# Reading a minibinder's interface with a Fur family regulator

The target is a Fur family transcriptional regulator, or possibly one domain of it: MKTDKISMTMKNEIENKLRDKNTKPTSMRILVYDFLASQQVALSLSEIENYFYPADRITLYRTLKTFEEKGIVHSIQENNTSKYRLCSDDCSEQTHRDWHLHLYCKICKQTTCRTDISFKQPSDAAVQIDEVRLFAKGICENCLPKSMQ

The starting design is an 84-residue minibinder: QNSIRLEIELEDLITAEELGAIIQFALEEQFRRAARRGRPASARLTLRRDGDNVLVLVLDDDGNRYLVVYDRRTGEARVARRLQ

Predicted starting complex, target first:
């Protein structure tokens, strides 16, 4: 997939976001960013590779590792598989402040990011929280009606 | 330095509002523990519904076990009892 399928406004926004994270906005980086931004779930390297067929797996892996190092994505270890998702816009290179809950569904085996749930600094806010990791296992809303009956 | 990890087992349907309130309460509890200890804190939470209550069994990384109760009628969570 090529960057000419991305609107000029969106491409400029992605370029600015990459530059804000000290990351040169190459075509591959823009495309991977745009794809991850369009997703509601964390994706494995294999799932990302499938979307970018026939792009080179090593090139995609290197892109994801650069994004991880620069605070653009974070990885989530599920069983034996790493999955990747964009960090929030307020993430930085020095800290990854993506405080969203990630839910693994035992039925459909998908991991979703619950962006509908947000968190605030503790009420005793003399000290900042540097990093929060929230992982849940259960049954997602799409699978849950069967188990509730 | 002040890092928190929560691993959560959902045994029942817990709404976004309930889950948000419960996790916020747990983050505050674990944050105070991390600050007091001067090192990261983690806990495992098991959530089960009991009518208008959500029962939360907490096992923290110091080995403390306690029960938190969230009441959706009040929107509040509290520590109900300490276990061994």
């Amino acid at each position: 997939m090529k960057t000419d399928k991305i609107s000029m406004t969106m491409k400029n926004e992605i370029e600015n976001k990459l530059r804000d994270k000290n990351t040169k906005p190459t075509s591959m980086r823009i495309l991977v960013y745009d794809f991850l931004a369009s997703q509601q779930v964390a994706l494995s390297l294999s799932e990302i590779e499938n979307y970018f067929y026939p792009a080179d797996r090593i090139t995609l892996y290197r892109t994801l590792k650069t994004f991880e190092e620069k605070g653009i994505v974070h990885s989530i270890q599920e069983n034996n598989t790493s999955k990747y998702r964009l960090c929030s816009d307020d993430c930085s290179e020095q800290t990854h402040r993506d405080w969203h809950l990630h839910l693994y569904c035992k039925i459909c085996k998908q991991t979703t990011c619950r962006t509908d749930i947000s968190f605030k600094q503790p009420s005793d806010a003399a000290v900042q929280i540097d990093e929060v990791r929230l992982f849940a296992k259960g049954i997602c809303e799409n699978c849950l009606p069967k188990s509730m009956q | 330095q002040n890092s928190i990890r929560l691993e959560i087992e959902l045994e029942d349907l817990i709404t976004a509002e309930e889950l948000g309130a419960i996790i916020q309460f747990a983050l505050e509890e674990q944050f105070r523990r991390a600050a007091r200890r001067g090192r990261p804190a983690s806990a495992r939470l098991t959530l089960r519904r009991d009518g208008d209550n959500v029962l939360v069994l907490v096992l923290d990384d110091d080995g403390n076990r306690y029960l938190v109760v969230y009441d959706r009628r009040t929107g509040e969570a509290r520590v109900a009892r300490r276990l061994q």

The site has two parts. The binder's first strand lies alongside the target strand running from E131 to K137, joined to it by backbone hydrogen bonds. Next to it, the binder's first helix covers a mostly hydrophobic surface that includes target residues L101, I117, F119, P122, I129 and L134.

All structures and outcomes here are computed predictions, and none has been tested at the bench. Each candidate is built from and compared with the best design so far, called the template.

## 1. L6R and R32V

Q: What happens when the binder takes L6R in its first strand and R32V in its first helix?

A: Computed binding goes down sharply. L6 rests against target L134 and pairs its backbone with R133 and F135, while R32 has no lasting target contact. The candidate cannot be placed reliably on the target. Forcing a charge into the hydrophobic space at position 6 is a plausible cause, but the two replacements are not tested separately.

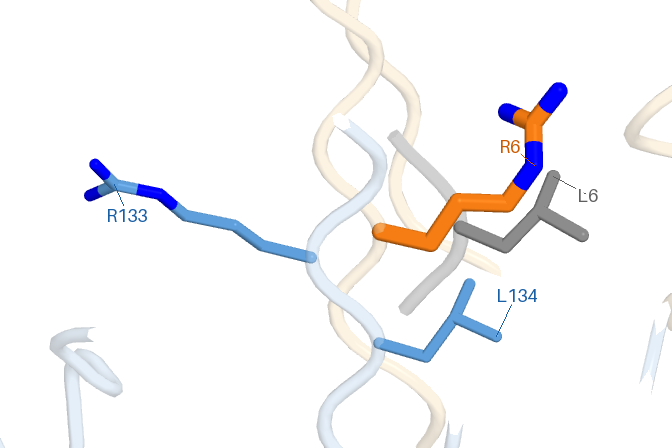
L6R beside target R133 and L134, with the old side chain in gray, the new one in orange and target residues in blue. Throughout, dashed lines are the polar contacts of just the one model drawn; only those that persist from model to model count as bonds in the text.

## 2. G20Y

Q: How does the helix respond to G20Y?

A: With a predicted loss. Glycine only grazes target I117 and F119, whereas tyrosine presses against both and S118. Binder L27 also trades target V132 for L134. The large ring may disturb how the helix sits, despite the added contact.

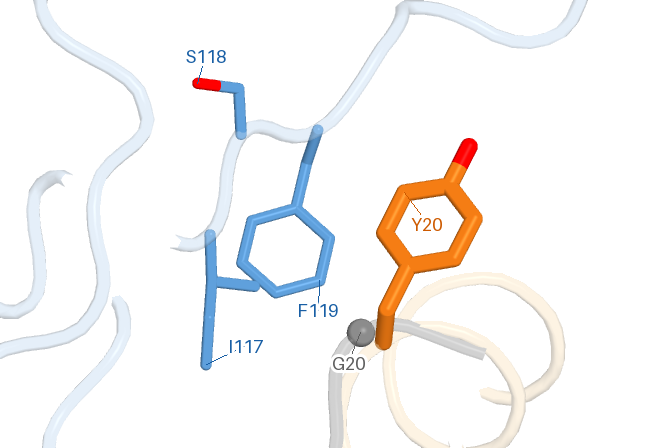
G20Y with target I117, S118 and F119.

## 3. I23M

Q: What does I23M do in the middle of the helix?

A: It is predicted to diminish binding. Both side chains meet target L101, F119 and L134, so the contacts alone give no explanation. Branched isoleucine may fit this patch better than flexible methionine, which has more freedom to lose when it packs.

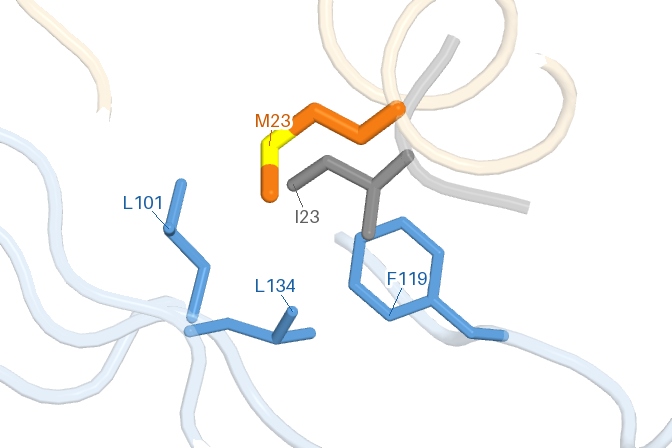
I23M with target L101, F119 and L134.

## 4. L13H

Q: How does L13H fare, in the loop between the binder's first strand and helix?

A: Computed binding goes up, and this candidate becomes the template. Histidine lies against target L144 just as leucine does, while binder A16 loses its contact with target I117. Neither observation accounts for the gain, though a more polar residue may suit this loop.

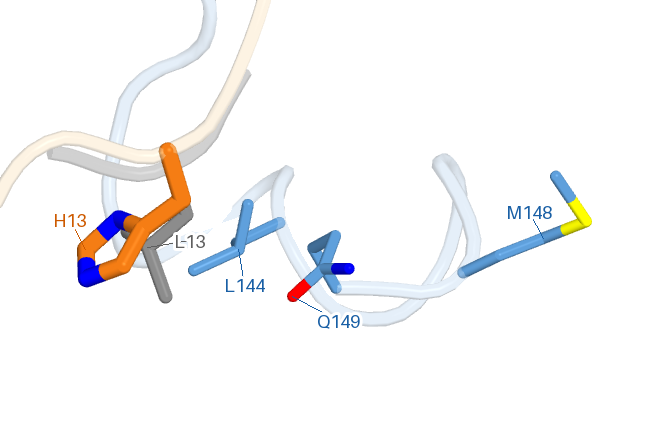
L13H with target L144, M148 and Q149.

## 5. R5D

Q: What comes of reversing a charge on the strand with R5D?

A: Computed binding hardly moves, and the template keeps R5. Arginine only brushes the similarly charged target R133, while aspartate settles against it in a salt bridge. The attraction may be offset by the cost of drawing both charged groups away from water.

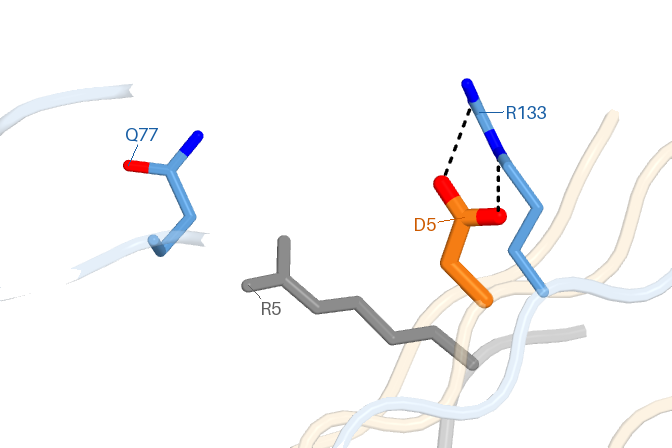
R5D with target Q77 and R133.

## 6. F31H

Q: What is the effect of F31H, which puts a smaller, polar ring on the helix?

A: The calculation rates it about level, so it is not kept. Both rings touch target P122 and I129. Histidine exchanges packing with D124 and V127 for A125 and Q128, and hydrogen bonds to the V127 backbone. The two arrangements appear to be worth about the same.

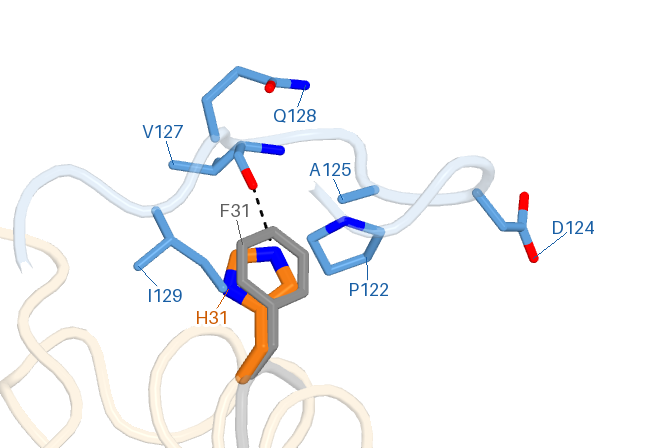
F31H with target P122, D124, A125, V127, Q128 and I129.

## 7. Q1S and A34I

Q: What happens with Q1S at the binder's N-terminus and A34I in the helix?

A: The pair is predicted to boost binding, and both enter the template. Serine sits against target D130, which glutamine scarcely reaches. Isoleucine lightly touches target V127 and I129, where alanine has no stable contact. Binder N2 also gains packing with target I129, and A16 regains I117. Either replacement, or both, could be responsible.

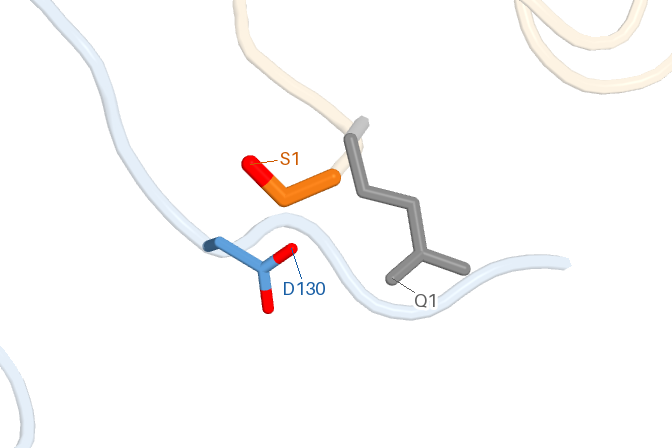
Q1S with target D130.

## 8. I8S

Q: How does the strand take I8S, a change from hydrophobic to small and polar?

A: Predicted binding is essentially unchanged, and I8 stays. Serine preserves the backbone hydrogen bonds to target F135 and K137 and the contact with A136. Because those bonds belong to the main chain, this position may have little need for isoleucine's bulk.

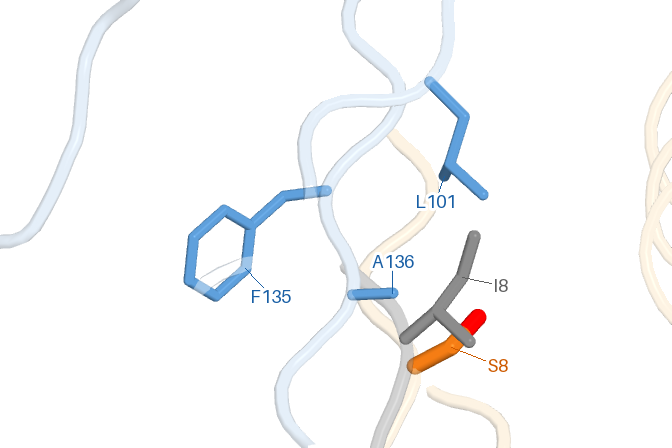
I8S with target L101, F135 and A136.

## 9. F31A

Q: What if F31A removes the ring at position 31 altogether?

A: The result is a predicted gain, and A31 joins the template. Alanine still reaches target P122 and I129. Nearby, binder E28 gains hydrogen bonds to the backbone of target S123 and D124, and L27 recovers a contact with V132. A side chain smaller than either phenylalanine or histidine may let the target loop settle against the helix.

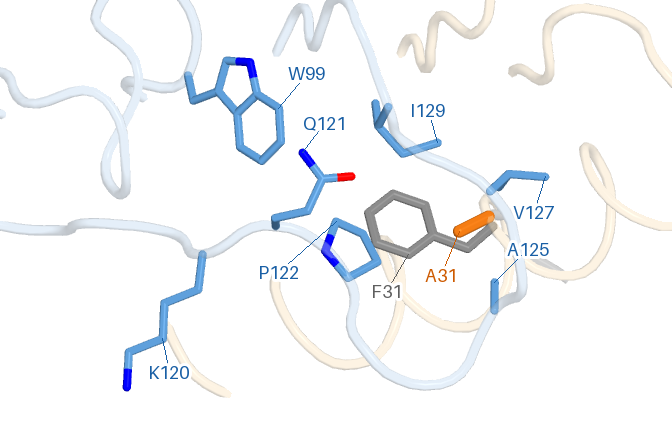
F31A with surrounding target residues, including P122, A125, V127 and I129.

## 10. Q84N

Q: What does Q84N do at the binder's C-terminus?

A: Computed binding holds steady, and the template is unchanged. Neither amide makes a lasting contact with the target, so shortening the side chain by one carbon probably leaves the interface alone.

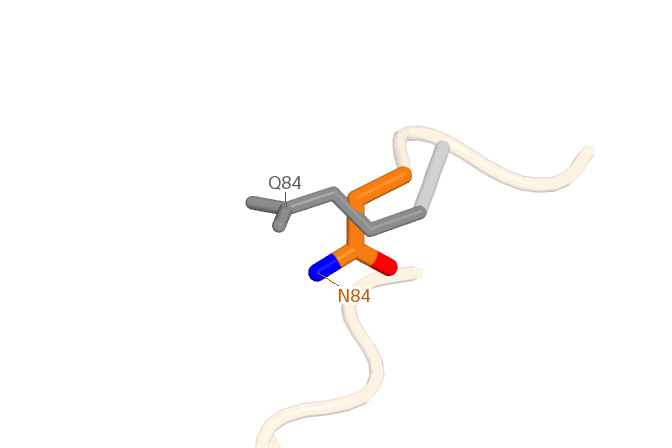
Q84N, with no target residue near enough to be drawn.

## 11. E7V

Q: How does E7V, which removes a charge from the strand, compare?

A: It is neutral in the calculation and is not carried forward. Glutamate and valine both just skim target F135. Valine generally suits a strand, but that preference seems to add little at a position so loosely engaged with the target.

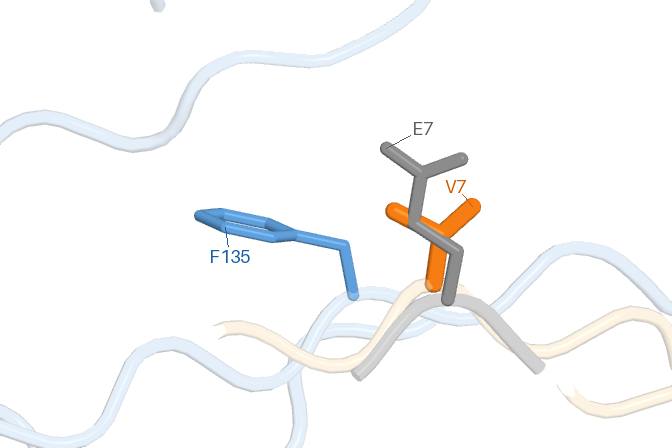
E7V with target F135.

## 12. G20A and L57E

Q: What follows from combining G20A in the helix with L57E in the binder's third strand?

A: There is no clear change in predicted binding, so neither is kept. Like glycine, alanine makes only glancing contact with target I117 and F119, and position 57 has no steady target partner in either form. Position 20 seems to accommodate a methyl group more easily than a tyrosine ring.

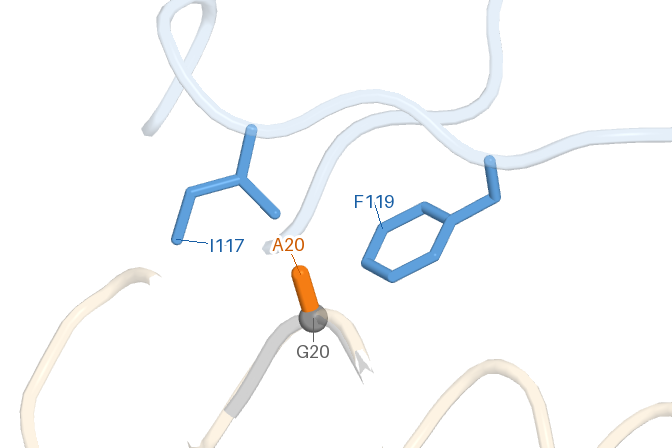
G20A with target I117 and F119.

## 13. L19Q

Q: What happens when L19Q puts a polar side chain on the helix's contact face?

A: Computed binding stays about the same, and the template retains L19. Leucine touches target L101 and I117, while glutamine keeps only I117. The L101 contact from this position therefore looks dispensable, perhaps because binder I23 also covers that residue.

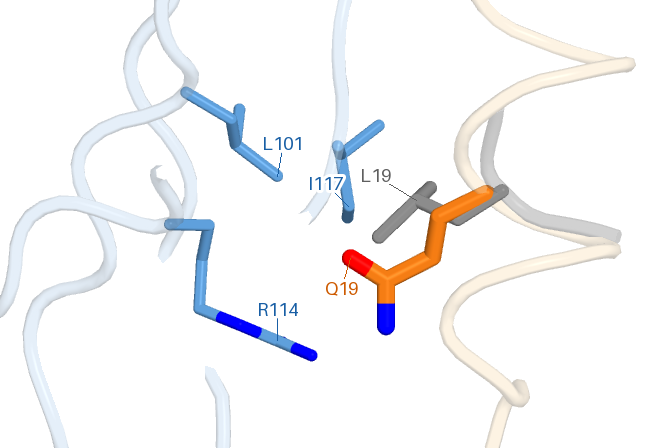
L19Q with target L101, R114 and I117.

## 14. L27F and R32D

Q: How do two helix replacements, L27F and R32D, fare together?

A: The calculation disfavors them. L27 fits against target F119 and V132, and phenylalanine adds W99, Q121, P122 and I129. In this template R32 forms a salt bridge with target D124, which aspartate loses. Binder E28 also gives up its hydrogen bonds to the S123 and D124 backbone. Crowding by the ring, the charge reversal or both may unsettle the target loop.

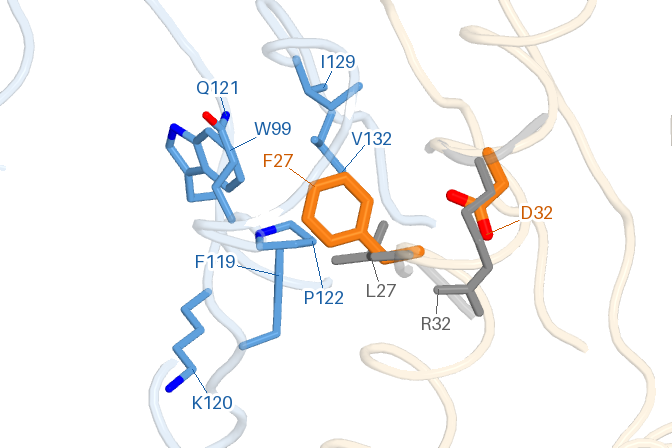
L27F and R32D with target residues including W99, F119, Q121, P122, I129 and V132.

## 15. I8E and L19F

Q: What about I8E in the strand together with L19F in the helix?

A: Computed binding goes down. Glutamate keeps the backbone pairing with target F135 and K137 and the contact with A136. Phenylalanine retains L101 and I117 and also reaches A136, while binder A16 loses I117. A charge beside hydrophobic residues could be costly, as could a ring that shifts the helix, and this candidate cannot distinguish them.

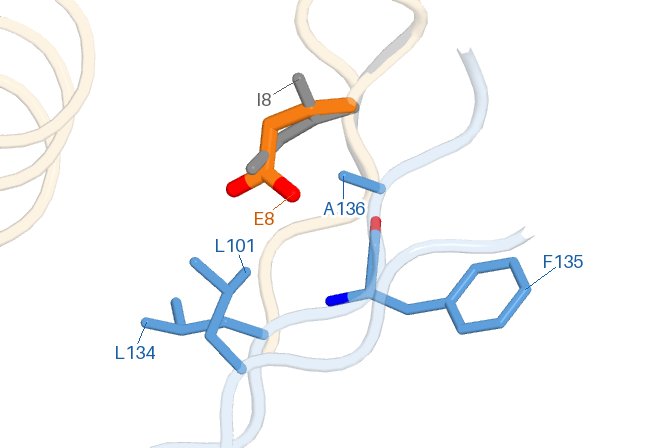
I8E with target L101, L134, F135 and A136.

## 16. S3R

Q: What does S3R, a positive charge near the start of the strand, bring?

A: Predicted binding is about level, so S3 remains. Both serine and arginine lie against target E131. Although arginine and glutamate carry opposite charges, no salt bridge appears, which may be why the longer side chain adds nothing clear.

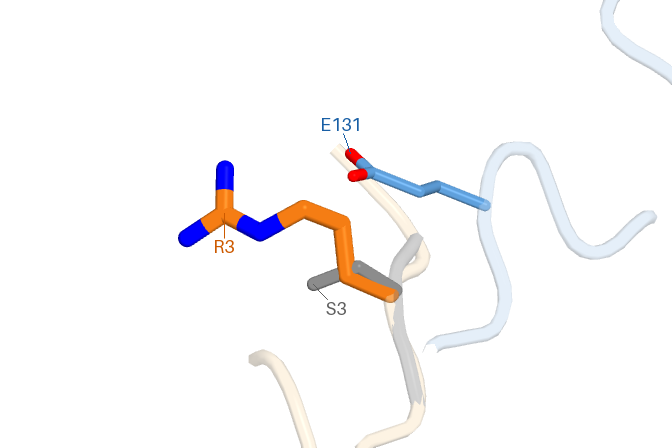
S3R with target E131.

## 17. L57E

Q: How does L57E behave on its own?

A: The calculation shows no real difference, and the template stands. Neither leucine nor glutamate engages the target from the third strand. This also suggests that G20A is neutral in candidate 12, with no hidden cancellation between the two replacements.

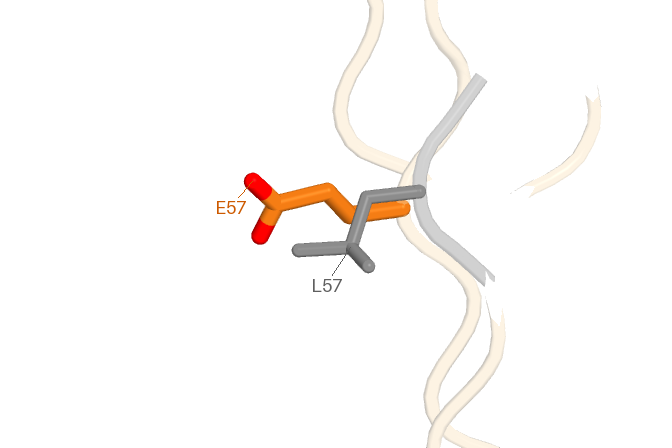
L57E, with no target residue close enough to show.

## 18. I4F

Q: What is the outcome of placing an aromatic ring on the strand with I4F?

A: A predicted loss. The backbone hydrogen bonds to target E131 and R133 survive, but isoleucine's packing against I129 disappears. Both side chains are hydrophobic, so shape is the likely issue: the flat ring may not fit where the compact, branched chain does.

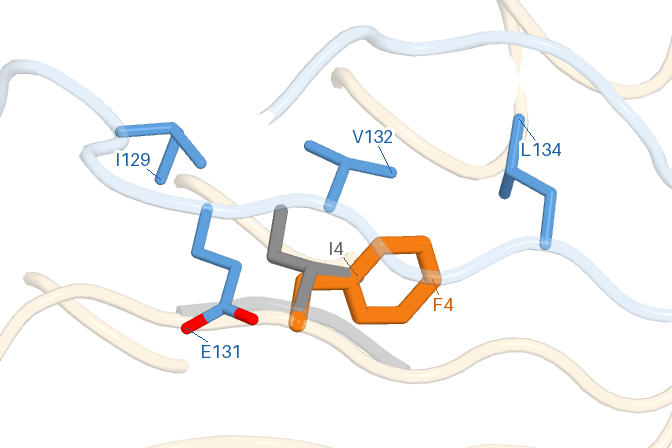
I4F with target I129, E131, V132 and L134.

## The final design

The best design overall is candidate 9, which carries Q1S, L13H, F31A and A34I. Its computed binding is far better than that of the starting design, and its interface is predicted with confidence.

Its sequence is: SNSIRLEIELEDHITAEELGAIIQFALEEQARRIARRGRPASARLTLRRDGDNVLVLVLDDDGNRYLVVYDRRTGEARVARRLQ

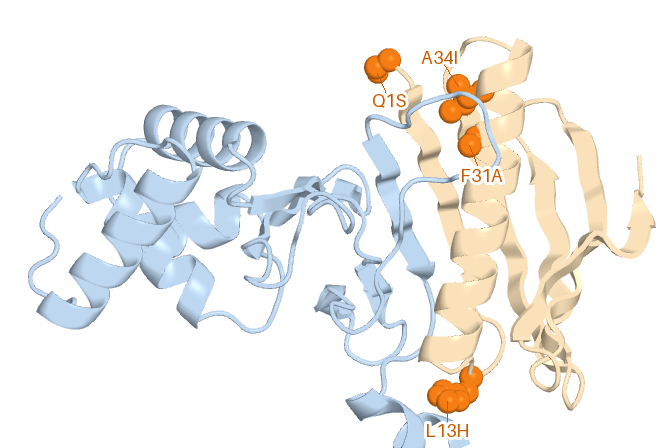
The whole final complex, with the target in pale blue, the binder in pale orange and side chains that differ from the start as orange spheres.

## What this target wants from a binder

The predictions favor a binder strand that pairs with the target from D130 to K137, using the backbone at positions 2, 4, 6, 8 and 10. Aliphatic side chains suit positions 4 and 6, where they meet target I129 and L134, while position 8 accepts serine as readily as isoleucine. Binder E9 makes a salt bridge with target K106, but offering opposite charges to the target at positions 3 and 5 brings no predicted gain.

On the helix, the favored design places I23 and L27 on the hydrophobic patch around target F119, supported by A16 and L19, the last of which can also be glutamine. Small residues are preferred at positions 20 and 31. With alanine at 31, binder E28 and R32 hold the target loop at S123 and D124 through hydrogen bonds and a salt bridge. At the edges, the calculation favors histidine over leucine at 13, and S1 and I34 as a pair.

The predictions argue against phenylalanine at 4, tyrosine at 20 and methionine at 23. They also disfavor L27F with R32D, I8E with L19F and, most strongly, L6R with R32V, though the blame within each pair is unresolved. Every candidate that adds a phenylalanine or tyrosine loses computed binding, even when the ring touches more of the target, so this site appears to prefer compact side chains that fit the space available.